# Side-chain variation in a minibinder against a DUF1667 domain-containing protein

The site on this DUF1667 domain-containing protein posed a mixed chemical problem. A strand bearing serine and threonine offered hydrogen bonds, a helix and loop offered nonpolar surface, and several arginines added positive charge. A binder had to cover the nonpolar surface without burying unpaired polar groups.

Target sequence: MKKTHNYTCINCPLSCSLELTEEDGEVLEVRGADCKVGQKYAVEEFRNPRRTVSTTVRVQGGVLPLLPVVSAAPIPKALVREAVRTLAAVTVEAPVADGQVIYPDILGTGVDIIASRRLEAGVSG

Starting binder sequence: SRVEAYYNNYKVKVDGNKVEVEKLPRPPPLEVKSKGADDAIHVAIEDDNEFVFRYKSGRTIEVEIDDDGTPDVEIN

Backbone model:
Amino acid sequence: MKKTHNYTCINCPLSCSLELTEEDGEVLEVRGADCKVGQKYAVEEFRNPRRTVSTTVRVQGGVLPLLPVVSAAPIPKALVREAVRTLAAVTVEAPVADGQVIYPDILGTGVDIIASRRLEAGVSG
Amino acid sequence: SRVEAYYNNYKVKVDGNKVEVEKLPRPPPLEVKSKGADDAIHVAIEDDNEFVFRYKSGRTIEVEIDDDGTPDVEIN
Repeated sequence: MKKTHNYTCINCPLSCSLELTEEDGEVLEVRGADCKVGQKYAVEEFRNPRRTVSTTVRVQGGVLPLLPVVSAAPIPKALVREAVRTLAAVTVEAPVADGQVIYPDILGTGVDIIASRRLEAGVSG
Repeated sequence: SRVEAYYNNYKVKVDGNKVEVEKLPRPPPLEVKSKGADDAIHVAIEDDNEFVFRYKSGRTIEVEIDDDGTPDVEIN
């Protein structure tokens, strides 16, 4: 049975939408890639699935109580739920800079969790 | 109180137990907004189309959005 998997290439400014077709675990075709890097990315993602973490951490003293954070690179898919659970217990102090490292080396992956926006300190009373 | 999360092609608004979903023309990075006496303490994205809201009370609201934009809501 042929199966189709969709990926977005992160390795060039074109951000190509990639379509990988496989049968019984064998890669047959990658469509939408404009370069070798995109084709290799799709094959590697199929064989070793990775995902970006998107969640929040708590903020103390900020204009908002929750700060969106994102993994600086995809991590193994199997670790994403544990990463989210780890980050649910994290509190940071405002102000927070855009791109600030919030949690380094999440779960030993070598990937940092960073702020995906800035967040200013609130008026404290 | 109200929490709004923006991710992928969806805006999900949770106001108490009321959930509203709006389709967006393009996928923004995760954004979260809150108003009022807000007791939401965590928001997570699972599998690109599942929003999980966790509250101080231990209550969770899970919103899984089908390919056509139809929400499947589970309140625990």

All structures and binding outcomes described here were computational estimates, and none was measured.

In the starting model, the binder's fifth strand paired with the target, binder V43 and I45 making backbone hydrogen bonds to target T56 and S54, respectively. Binder H42 and A44 lay against a target helix, while binder E31 and E46 formed salt bridges with target R117 and R81. Each design was made by mutating the binder of the best design so far.

## H42S and A44I

H42S with A44I ranked lower than the starting design. Binder H42 had hydrogen-bonded to target T55 and the T56 backbone and touched V84 and A88, while binder A44 rested on target V84. The variant could not be placed reliably. Serine may have been too short or isoleucine too bulky, but their effects were not separated.

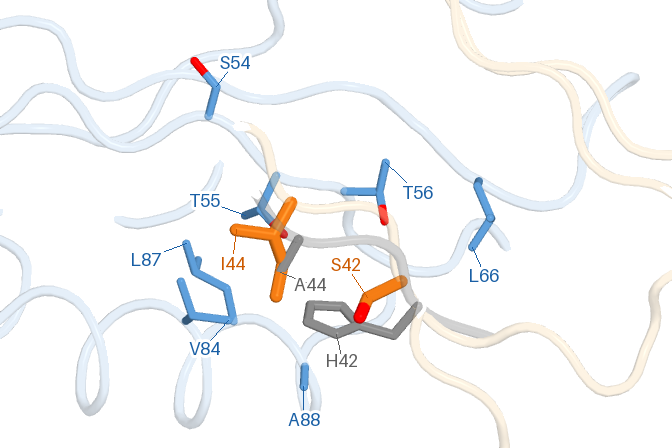
H42S and A44I near target T55, T56, V84 and A88, with old side chains gray, new ones orange and target residues blue. Only one of the repeated predictions is pictured each time, with dashes for its possible hydrogen bonds; the text follows the consensus of the predictions, so the two can differ.

## I41F

The predicted effect of I41F was neutral, and isoleucine was retained. Both side chains lay against target R58, suggesting that an aromatic ring offered this arginine little more than an aliphatic group did.

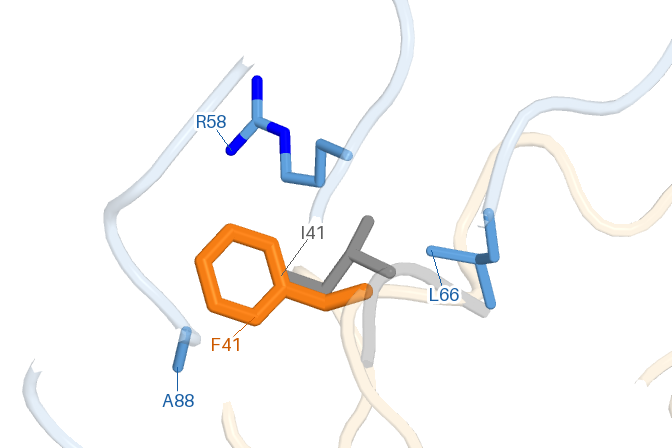
I41F beside target R58, L66 and A88.

## V43L

V43L was inferior by the score. Binder V43 had hydrogen-bonded through its backbone to target T55 and T56, whereas the leucine variant had no dependable bound arrangement. Leucine has the same backbone groups, so its weaker preference for strands may have been responsible.

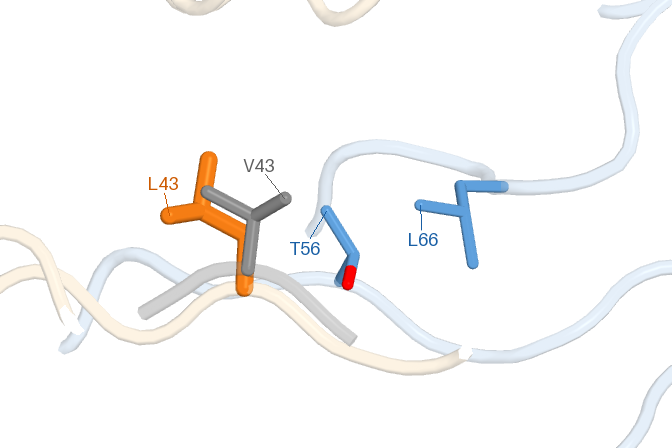
V43L beside target T56 and L66.

## V43S

V43S also ranked below the starting design. The modelled complex was too uncertain to show whether the bonds to target T55 and T56 survived. With both a larger and a smaller residue disfavored, valine's β-branched, nonpolar shape appeared to matter.

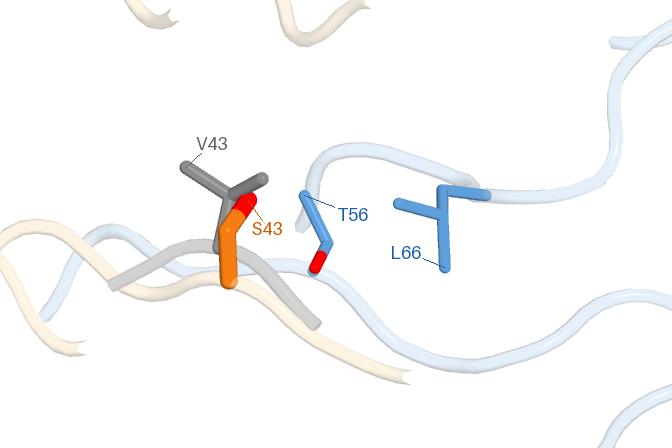
V43S near target T56 and L66.

## L30S and V32L

Together, L30S and V32L had a negative predicted effect. Binder L30, in a loop, had covered target S54, T55 and P68, and binder V32, in the fourth strand, had touched target T56. No trustworthy pose emerged, leaving lost nonpolar cover and altered strand packing as possible causes.

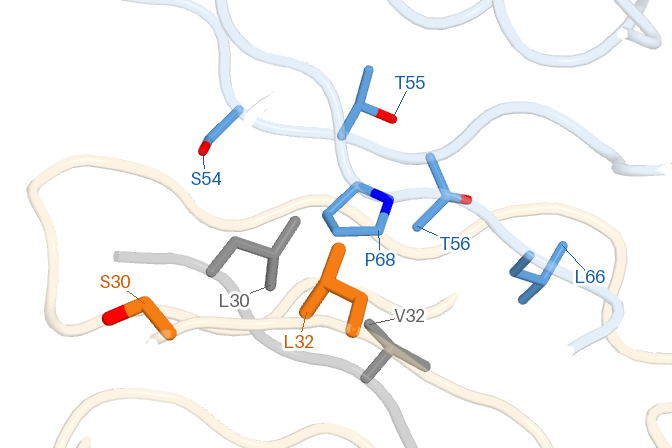
L30S and V32L near target S54, T55, T56 and P68.

## H42Q

H42Q ranked higher and became the best design so far. Glutamine kept the hydrogen bond to target T55 and the contact with A88, but bonded to the backbone of V84 instead of T56. Its flexible amide may have bridged the target's strand and helix better than the histidine ring. Elsewhere, binder L30 lost contact with target P68, and binder R54 approached the like-charged target R85.

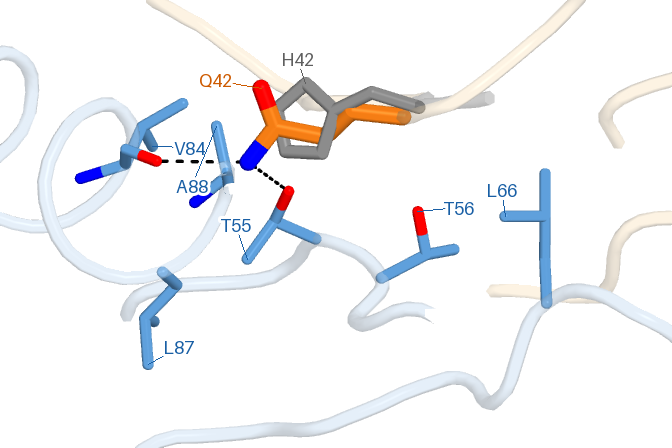
H42Q among target T55, T56, V84 and A88.

## V32I and Q42H

Combining V32I with Q42H gave a design far inferior by the score. Glutamine's bridge between target T55 and V84 was removed, the binder residue touching target T56 grew, and the binder's placement became uncertain. Because histidine had supported a defined interface in the starting design, V32I probably added to the cost of the reversion.

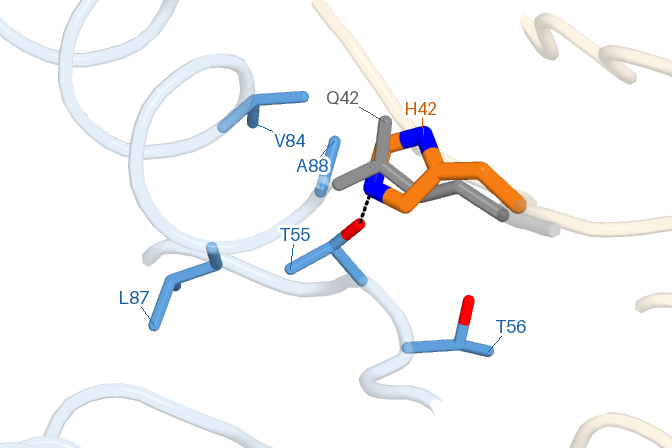
Q42H among target T55, T56, V84 and A88.

## L30H

L30H left the ranking about the same and was not carried forward. Histidine kept leucine's contact with target S54 and exchanged T55 for V70. This loop position thus seemed to tolerate a more polar residue of comparable bulk.

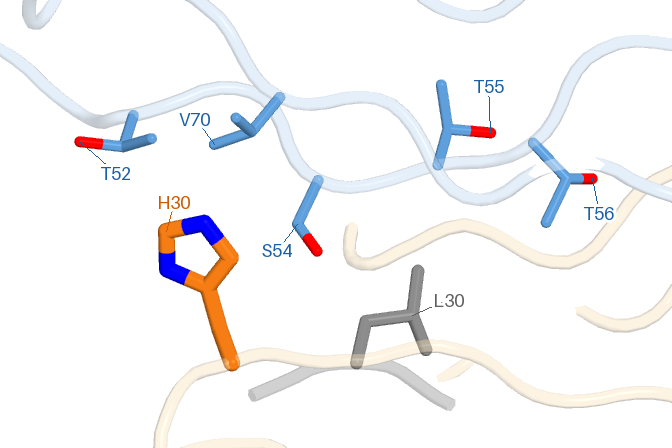
L30H near target S54, T55 and V70.

## Q42I and D48E

The predicted effect of Q42I with D48E was strongly negative. No reliable complex was obtained, but an isoleucine side chain could not have supplied glutamine's hydrogen bonds to target T55 and V84. Binder D48, in a loop, had only grazed target R51, making Q42I the likelier cause, although it was not tested alone.

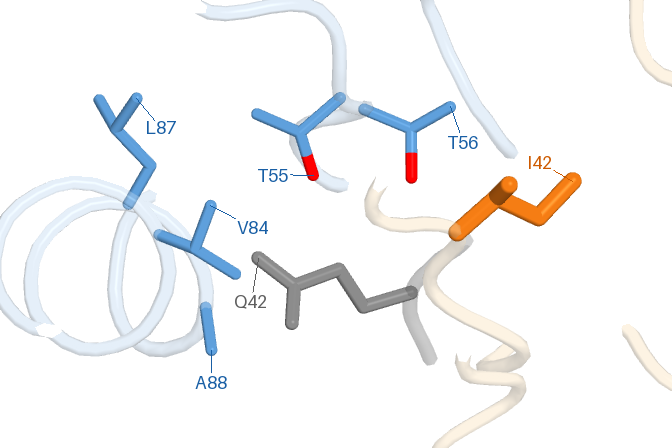
Q42I laid onto the earlier design's pose, near target T55, V84 and A88.

## S34M and R59K

The design with S34M and R59K was superior by the score, and both mutations were carried forward alongside H42Q. On the binder's fourth strand, S34 had scarcely reached target P65, whereas methionine lay against both P65 and L66. Binder position 59 made no lasting target contact with either side chain. Binder E46 also gained packing against target R81, while binder V32 lost its contact with target T56. The longer nonpolar side chain at 34 plausibly explained the gain, though neither mutation was isolated.

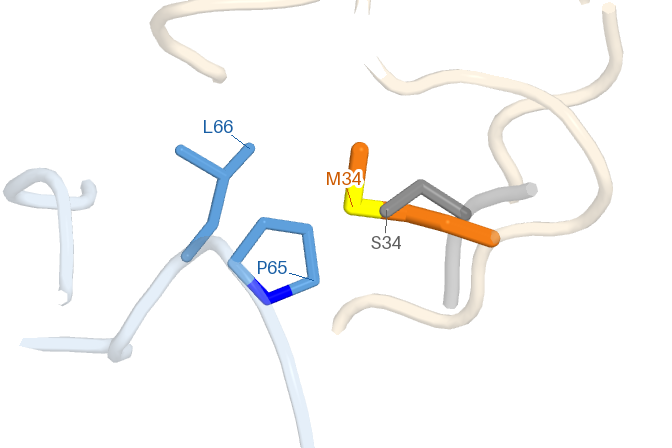
S34M beside target P65 and L66.

## A44S

A44S ranked lower than the best design so far. Serine preserved the contact with target V84 and added a hydrogen bond to T55. Binder Y7 lost contact with target S54, and binder R54 moved away from target R85. The new bond may not have repaid the cost of stripping water from a hydroxyl group.

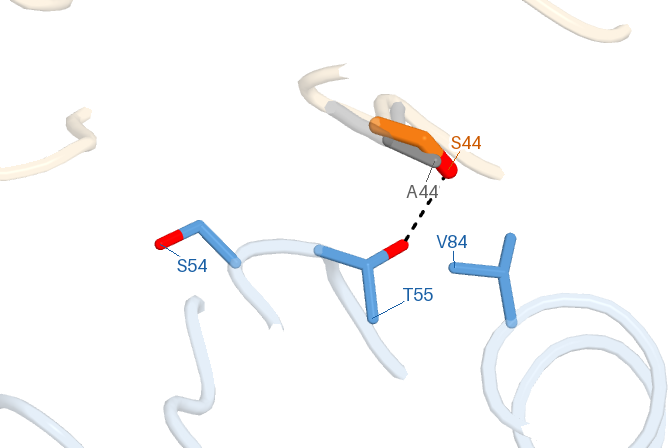
A44S near target S54, T55 and V84.

## D15E and P28V

D15E with P28V had a large positive predicted effect, and the pair joined the best design so far. Neither binder position 15, in the second strand, nor 28, in a loop, touched the target consistently before or after, and the contact of binder Y7 with target S54 was lost. The contacts did not explain the gain, which might have reflected the binder's own conformation.

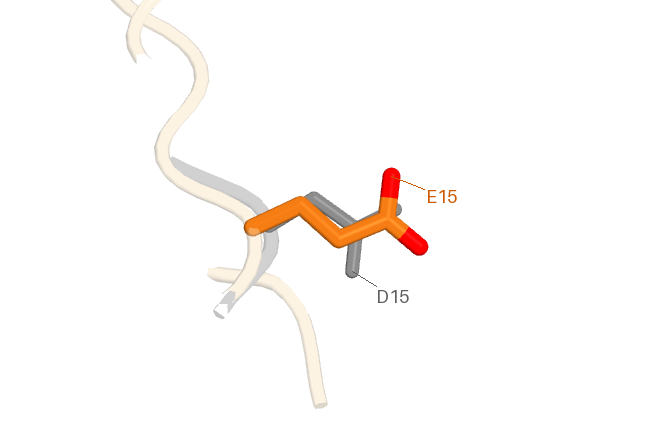
D15E, with no target residue close enough to be drawn.

## V43N

The predicted effect of V43N was negative. The backbone bonds to target T55 and T56 persisted, and binder Y7 regained contact with target S54. Like leucine and serine, asparagine favors strands less than valine does, so the same pairing may have come at a greater conformational cost.

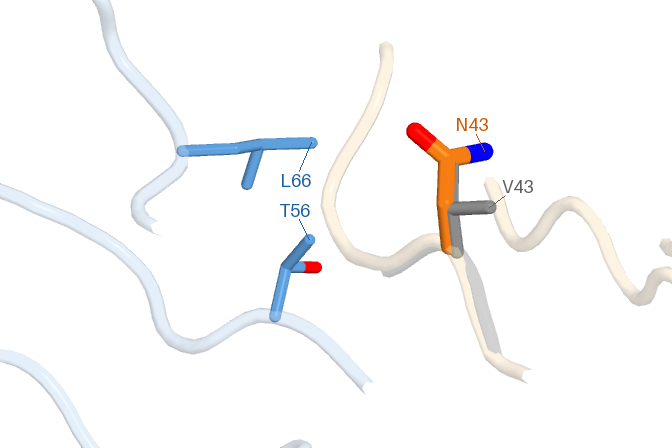
V43N beside target T56 and L66.

## Q42L and R54Y

With Q42L and R54Y, the design ranked far lower. Leucine touched target T56, V84 and A88 but lacked glutamine's hydrogen bonds. Tyrosine, on the binder's sixth strand, removed the positive charge near target R85 and only brushed R81 and V84. The lost hydrogen bonds probably outweighed any relief from repulsion, although a cost from tyrosine could not be excluded.

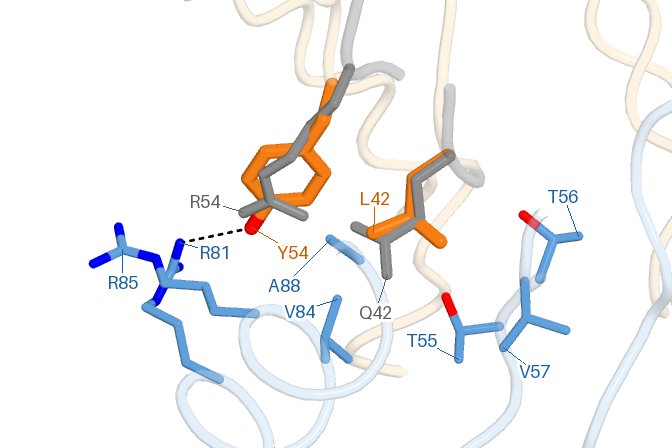
Q42L and R54Y near target T55, R81, V84, R85 and A88.

## A40T

A40T was roughly equivalent by the score and was not kept. Both residues in this binder loop made only marginal contact with target L66, and the return of binder Y7 to target S54 brought no evident benefit.

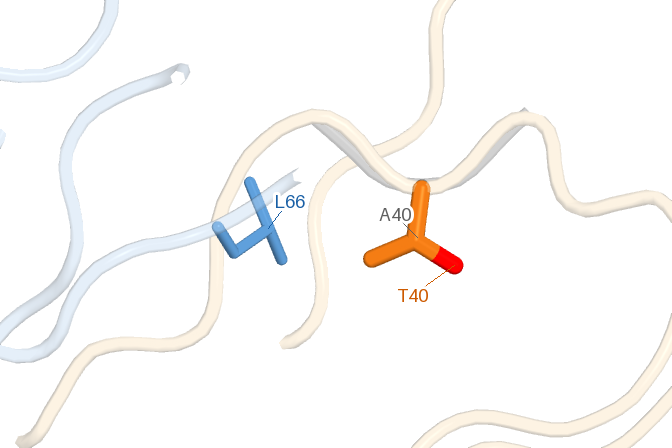
A40T near target L66.

## V43M and A44I

V43M with A44I ranked far below the best design so far. Methionine kept the backbone bonds to target T55 and T56, while isoleucine touched V84 but lost alanine's contact with T55. Binder L30 and V32 regained contact with target P68 and T56, but the salt bridges from binder E46 and D48 to target R81 and R51 disappeared. Added bulk may have shifted the strand enough to separate these charges.

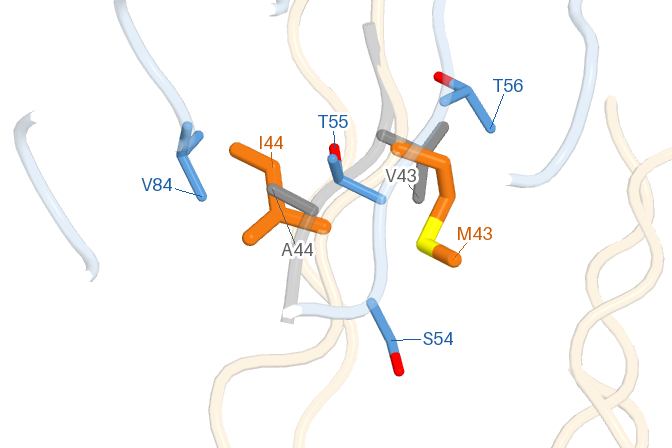
V43M and A44I near target S54, T55, T56 and V84.

## The resulting binder and the target's preferences

The best design overall carried D15E, P28V, S34M, H42Q and R59K. It ranked far higher than the starting design, and its interface was predicted with confidence.

Final binder sequence: SRVEAYYNNYKVKVEGNKVEVEKLPRPVPLEVKMKGADDAIQVAIEDDNEFVFRYKSGKTIEVEIDDDGTPDVEIN

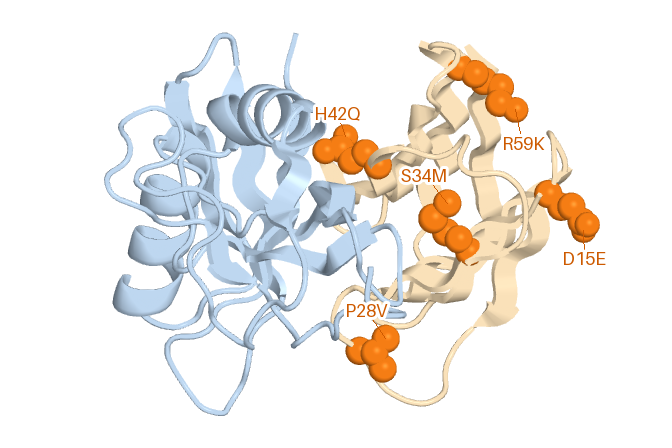
The whole final complex, with the target pale blue, the binder pale orange and side chains that differ from the start as orange spheres.

The predictions favored a binder strand paired with target S54 to T56 through V43 and I45, with valine preferred to every alternative tried at 43. They favored glutamine at binder position 42, hydrogen-bonding to both strand and helix, and small, nonpolar alanine at 44 against target V84. Methionine at binder position 34 appeared to suit target P65 and L66, while binder positions 30 and 41 each accepted another sizeable side chain. Acidic binder residues E31, E46 and D48 complemented target R117, R81 and R51, though their individual contributions were untested.

The predictions disfavored replacing binder V43 or placing a hydroxyl at 44. On the less direct evidence of paired mutations, they also disfavored added bulk at 32 or 44 and a short or purely nonpolar side chain at 42.